A helical minibinder against a bacterial SpoIIAA-like protein

The starting design is a 67-residue minibinder whose three helices rest against a largely helical face of a bacterial SpoIIAA-like protein. All structures and outcomes here are computed predictions, with no binding measured.

Target sequence: MIRKLPESTENVLGFEVDGKVTLEQELELIAMVEAALDTHGKVSVLVILDEKASWGIEAGYKDLKWAMKHVKSFHRIAVVSDRKIWEWFVAIDSPFAKMLGIGEKHFDMANLNKAWEWVRE

Starting binder: MSKKEILDKAIGLLKAAVKNNDPDLLLEAIELVLDLADETDDEEEEIEILEEFAEAMFEASRYLRSQ

Here is the predicted structure of the unmutated complex.
């Protein structure tokens, strides 16, 4: 399940992911972000990954290909999770994001407020 | 080109992108491996392709962090 967070603004979009993301849910996420891009040209994203958050293979592949098409449209991405796997993915991925002009950073759940401050800058 | 040759090309582009701090080469490498995976019907072979590229990304990420 993916839920848009009420703290979202027009160009800083927050989402909470709980459980396995289906292709349908991934397409809904894509549509929400593309709507914001139509108005602003650039967006920042904060995503909360709950303990059971995961992507199905097809949904994850779609997300990655979509993100690559819009790489110039992202300013900052905050990944909020207490699972080490997501911290590890961000540690590997963030130097590549930086090469592409994207700030990407991991935060523990205890630091959610700091994540919101950072992603809004 | 065979799938292995295409994968090796993508890894070469990734390494060149990192060595030269070249985002266009990075994008080319990623697009090439994703297109190769998309063209691969056999799930086990697709996973092997993505795993080999992910290993190369892991190594390249370590190099970038050491700079």

Binder residues L14, L26, M57, A60, S61 and L64 surround target F96, and L26 also reaches target M99 and L100. Along the second helix, I30 meets target M68, while L34 and D38 lie against target Y61. On the third, F58 covers target W88 and I92.

The first variant swaps A to T at position 37 and E to H at position 43. A37 grazes target Y61, and E43 has no lasting partner. With these swaps, the complex is predicted to be tighter, and the variant becomes the parent, the design on which further swaps are made. T37 hydrogen-bonds to target K65 and H43 to target E58, while binder V18 and V33 gain nonpolar contacts. The new bonds may help, as may removing an acid near target E58, but neither swap is tested alone.

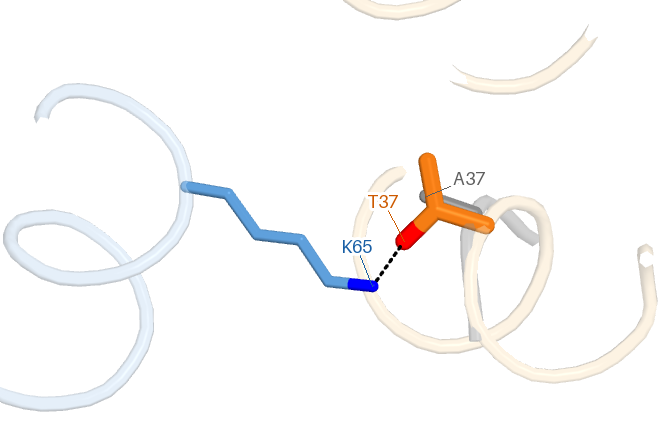
A to T at position 37 beside target K65, with the old binder laid onto the new pose, the old side chain gray, the new orange and the target blue. Dashes in these pictures mark polar contacts in a single prediction; the text follows the consensus of the predictions, so the two can differ.

Next come L to S at position 26, V to L at 33 and F to Y at 53. L26 touches target F96, M99 and L100; the other two touch target M68. Predicted affinity worsens sharply, and the parent stays. No reliable pose emerges, though a small polar serine would plausibly cover the oily patch poorly.

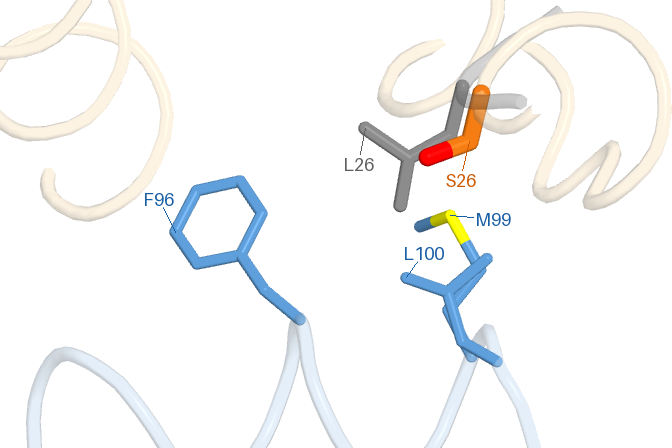
L to S at position 26, with target F96, M99 and L100.

Another variant swaps D to K at position 38 and E to G at 51. In the parent, D38 forms a salt bridge with target K65 and E51 leans on target Y61. The prediction flags little change in affinity, so the parent is kept. K38 finds no steady partner, G51 only brushes the ring, and T37 loses its hydrogen bond. These contacts seem dispensable, perhaps because binder E46 now meets target K65.

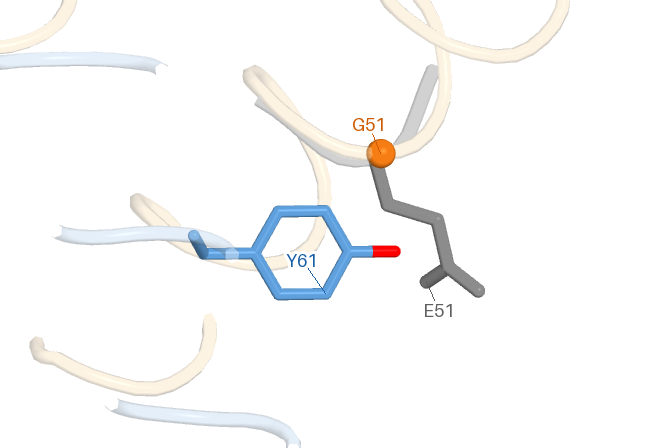
E to G at position 51, with target Y61.

The swaps L to I at position 34, L to Y at 50 and F to M at 53 come together. L34 now lies against target K65, M68 and K69, L50 against target Y61 and K65, and F53 against target M68. The computed call is worse, and none is retained. Y50 keeps both partners, but I34 loses target K65 and M53 leaves the interface. Thinner packing may outweigh a new salt bridge from binder D38 to target K69.

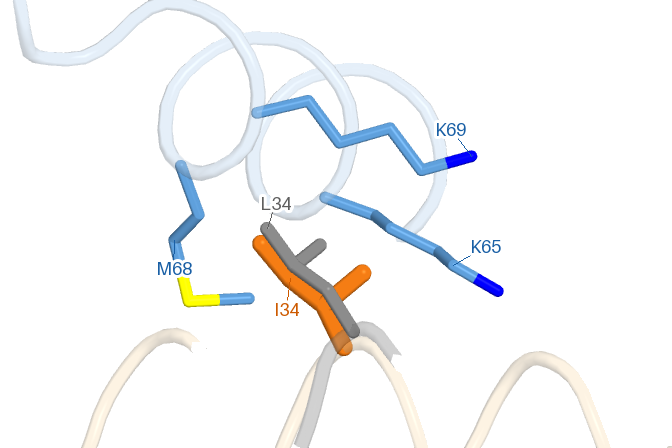
L to I at position 34, with target K65, M68 and K69.

Swapping E to M at position 51 and M to R at 57 alters residues touching target Y61 and F96, respectively. Predicted affinity is similar to that of the parent, which stays. Both contacts persist, and R57 adds a salt bridge to target D93. The cost of partly burying a charge may cancel that gain.

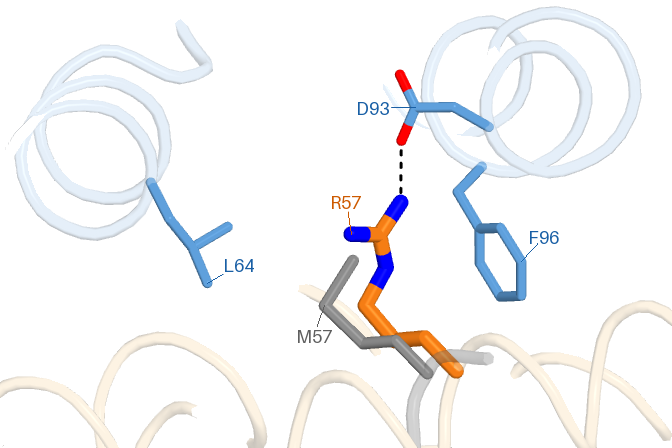
M to R at position 57, with target L64, D93 and F96.

The next variant swaps V to K at position 18 and L to D at 26. Both old residues touch target F96, and L26 also covers target M99 and L100. Under these swaps, predicted affinity moves downward, and the parent stands. K18 disengages and D26 keeps only target F96. Charged groups probably make poor replacements on this nonpolar patch.

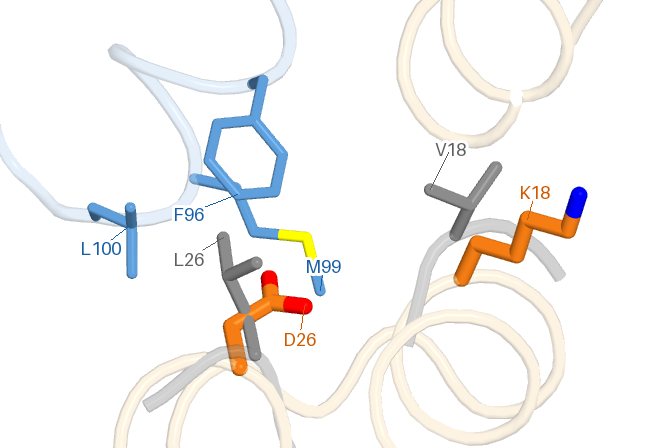
L to D at position 26 and V to K at 18, with target F96, M99 and L100.

L to R at position 26 is then paired with L to F at 50, replacing the leucine on that same patch and the one against target Y61 and K65. When both are introduced, the modelled complex is far weaker, and they are dropped. There is no dependable pose to inspect. All three polar replacements for L26 accompany losses, which suggests a hydrophobic requirement, although none is made alone.

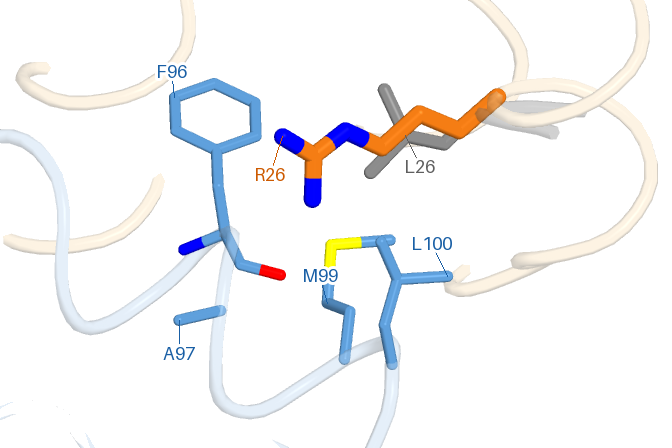
L to R at position 26, with target F96, A97, M99 and L100.

On the third helix, a variant swaps F to L at position 58 and S to M at 61. F58 touches target W88 and I92; S61 touches target I92 and F96 and hydrogen-bonds to the former's backbone. Predicted affinity is roughly maintained, and the parent is unchanged. L58 keeps both partners, while M61 gives up the bond and adds target P95. Extra nonpolar contact may be the compensation.

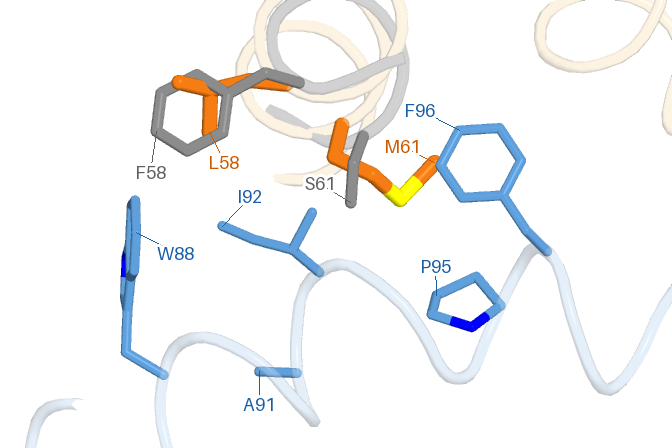
S to M at position 61 and F to L at 58, with target W88, A91, I92, P95 and F96.

Farther along come R to A at position 62 and R to L at 65. R62 has no steady contact, and R65 skims target W88, A91 and I92. The prediction flags an affinity gain, and this variant becomes the parent. A62 just reaches target I92, and L65 grazes target A91 and I92, so contacts hardly explain the result. Shedding two long, charged side chains beside a nonpolar surface may help.

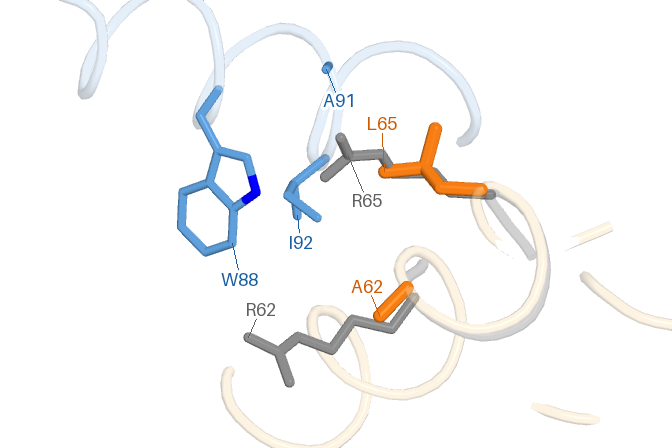
R to L at position 65 and R to A at 62, with target W88, A91 and I92.

This parent receives E to D at position 51 and F to K at 58, where the old residues touch target Y61 and the target's W88 and I92, respectively. The computed verdict is worse, and both are set aside. D51 gains a hydrogen bond to target Y61, and K58 keeps the same neighbours. Since leucine appears tolerated at 58, a charge against those hydrophobic residues is a likely liability.

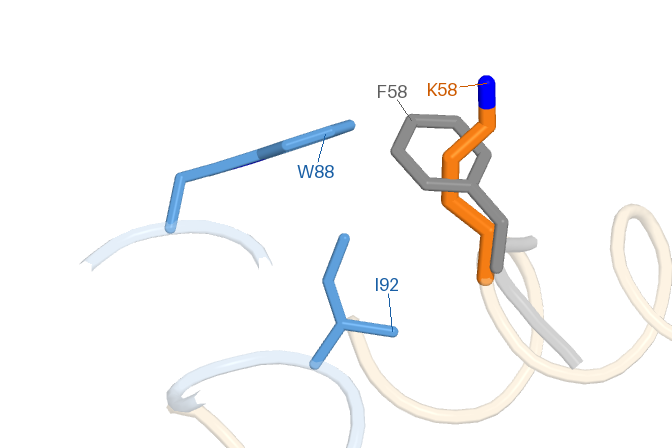
F to K at position 58, with target W88 and I92.

A further variant swaps N to R at position 21, D to Q at 38 and M to I at 57. N21, in a loop, brushes target M99, D38 pairs with target K65, and M57 touches target F96. Predicted affinity is far lower than that of the parent, which remains. The salt bridge disappears, as does binder P23's contact with target M99, though I57 still meets target F96. Losing that bridge is tolerated in an earlier variant, so branched isoleucine may be disturbing the fit, but the cause is unresolved.

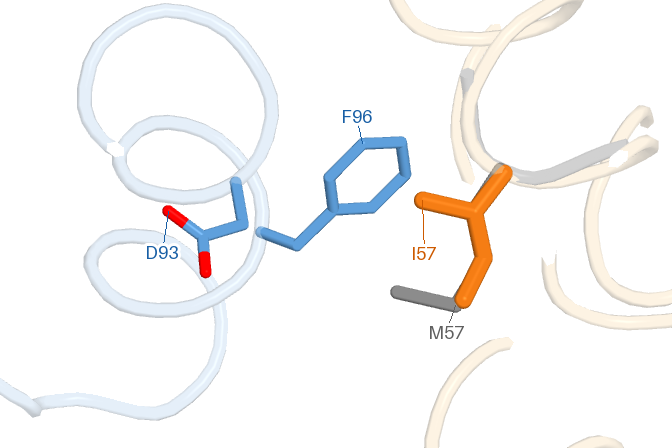
M to I at position 57, with target D93 and F96.

Next are L to D at position 34 and S to L at 61. L34 rests on target K65, M68 and K69, and S61 sits against target I92 and F96. Under this pair, expected affinity falls steeply, and the parent is retained. The binder cannot be placed with confidence. Because methionine is accommodated at 61, suspicion falls on an aspartate facing target M68, though leucine could also crowd its site.

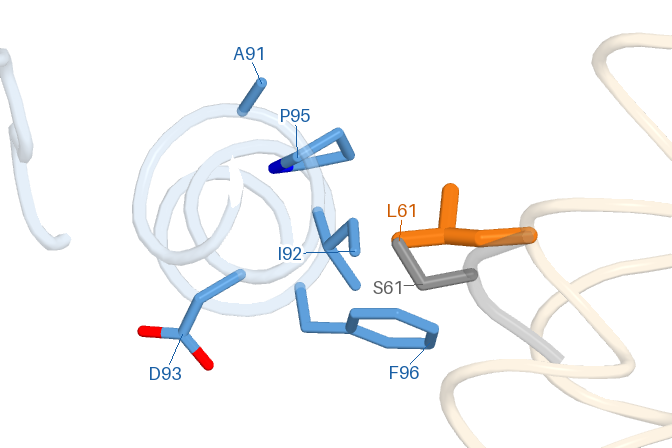
S to L at position 61, with target A91, I92, D93, P95 and F96.

Another variant swaps P to Y at position 23 and H to R at 43. P23 touches target M99, and H43 hydrogen-bonds to target E58. With these introduced, the predicted complex is much weaker, and neither is carried forward. Y23 meets target L100, which binder L27 loses, and R43 scarcely reaches target E58. The bulky ring may displace its neighbour, and opposite charge alone does not seem to replace the histidine's bond.

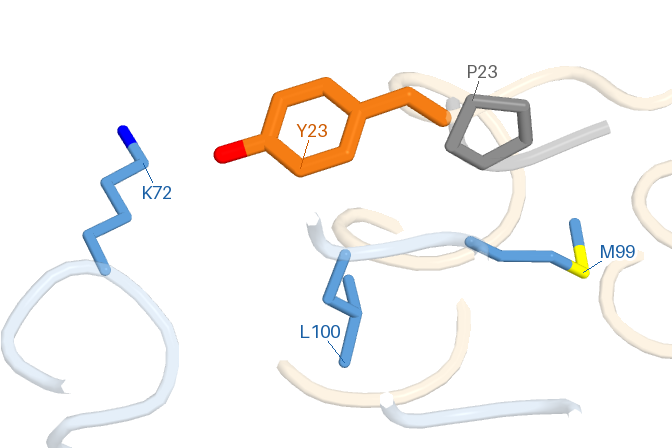
P to Y at position 23, with target K72, M99 and L100.

The swaps L to G at position 14, E to D at 46 and I to W at 47 follow. L14 touches target F96, E46 forms a salt bridge with target K65, and I47 lies on target Y61. Computed affinity worsens greatly, leaving the parent in place. Without a trustworthy pose, reasons are conjecture: glycine may loosen the helix, aspartate may fall short, or tryptophan may be too large.

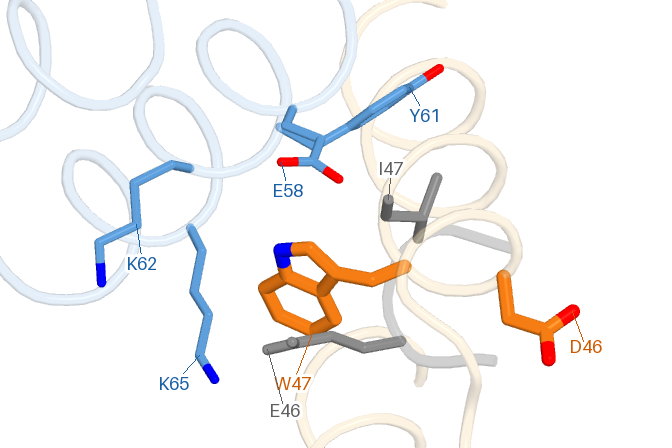
I to W at position 47 and E to D at 46, laid onto the parent's pose, with target E58, Y61, K62 and K65.

One variant combines L to V at position 34, E to A at 51 and A to V at 60. L34 contacts target K65, M68 and K69, E51 contacts target Y61, and A60 only grazes target F96. The prediction signals a gain in affinity, making this the parent. V60 now presses on target F96, V34 keeps target M68 and K69, and A51 keeps target Y61. Binder V33 also regains target M68. Snugger nonpolar packing is a plausible reason, with no single swap isolated.

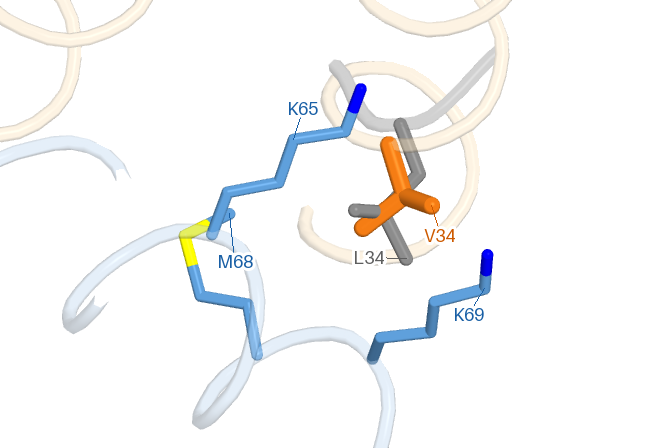
L to V at position 34, with target K65, M68 and K69.

Then come V to A at position 34, A to K at 62 and L to K at 64. V34 touches target M68 and K69, A62 skims target I92, and binder L64 rests on target P95. The computed call is far worse, and the parent holds. A34 barely reaches its neighbours and binder K62 has no steady contact, while K64 still meets target P95. Alanine is probably too small, and the lysines restore positive charge to a stretch that seems to do better without it.

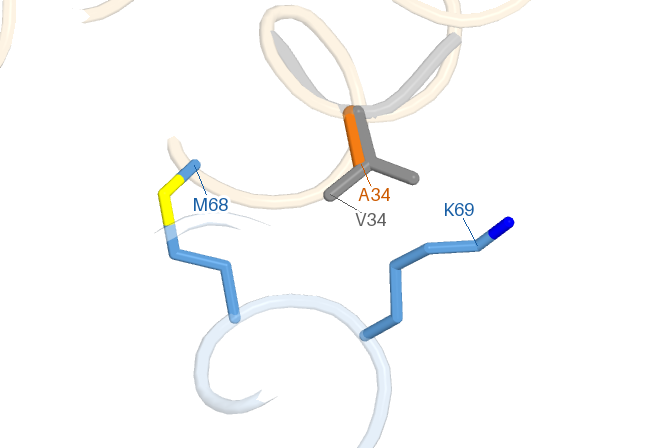
V to A at position 34, with target M68 and K69.

The best design overall carries V34, T37, H43, A51, V60, A62 and L65. It is predicted to bind far better than the start, with a confidently modelled interface.

Final binder: MSKKEILDKAIGLLKAAVKNNDPDLLLEAIELVVDLTDETDDHEEEIEILAEFAEAMFEVSAYLLSQ

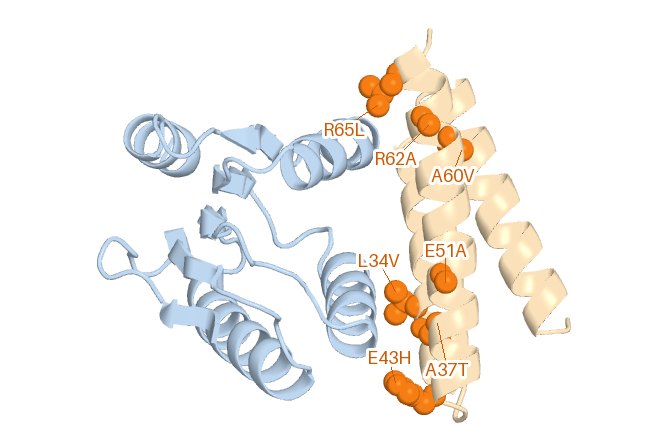
The final complex, with the target pale blue, the binder pale orange and side chains that differ from the start as orange spheres.

The predictions favor a binder that encloses target F96 and covers the adjoining M99 and L100 with nonpolar side chains, here L14, V18, P23, L26, L27, M57 and V60. They also favor a medium-sized hydrophobe at binder position 34, with F53 alongside, against target M68, a hydrophobe at 58 against target I92, and uncharged residues at binder positions 62, 64 and 65. Target Y61 takes nonpolar packing from binder I47, L50 and A51. Polar contacts run from binder H43 to target E58 and from T37, D38 and E46 to target K65, though an extra salt bridge does not by itself promise a gain. Since every swap comes in company, the cautions are inferences: avoid polar residues at binder position 26, charge at 18 or 58, a tiny or acidic residue at 34, and bulky rings at 23 or 47.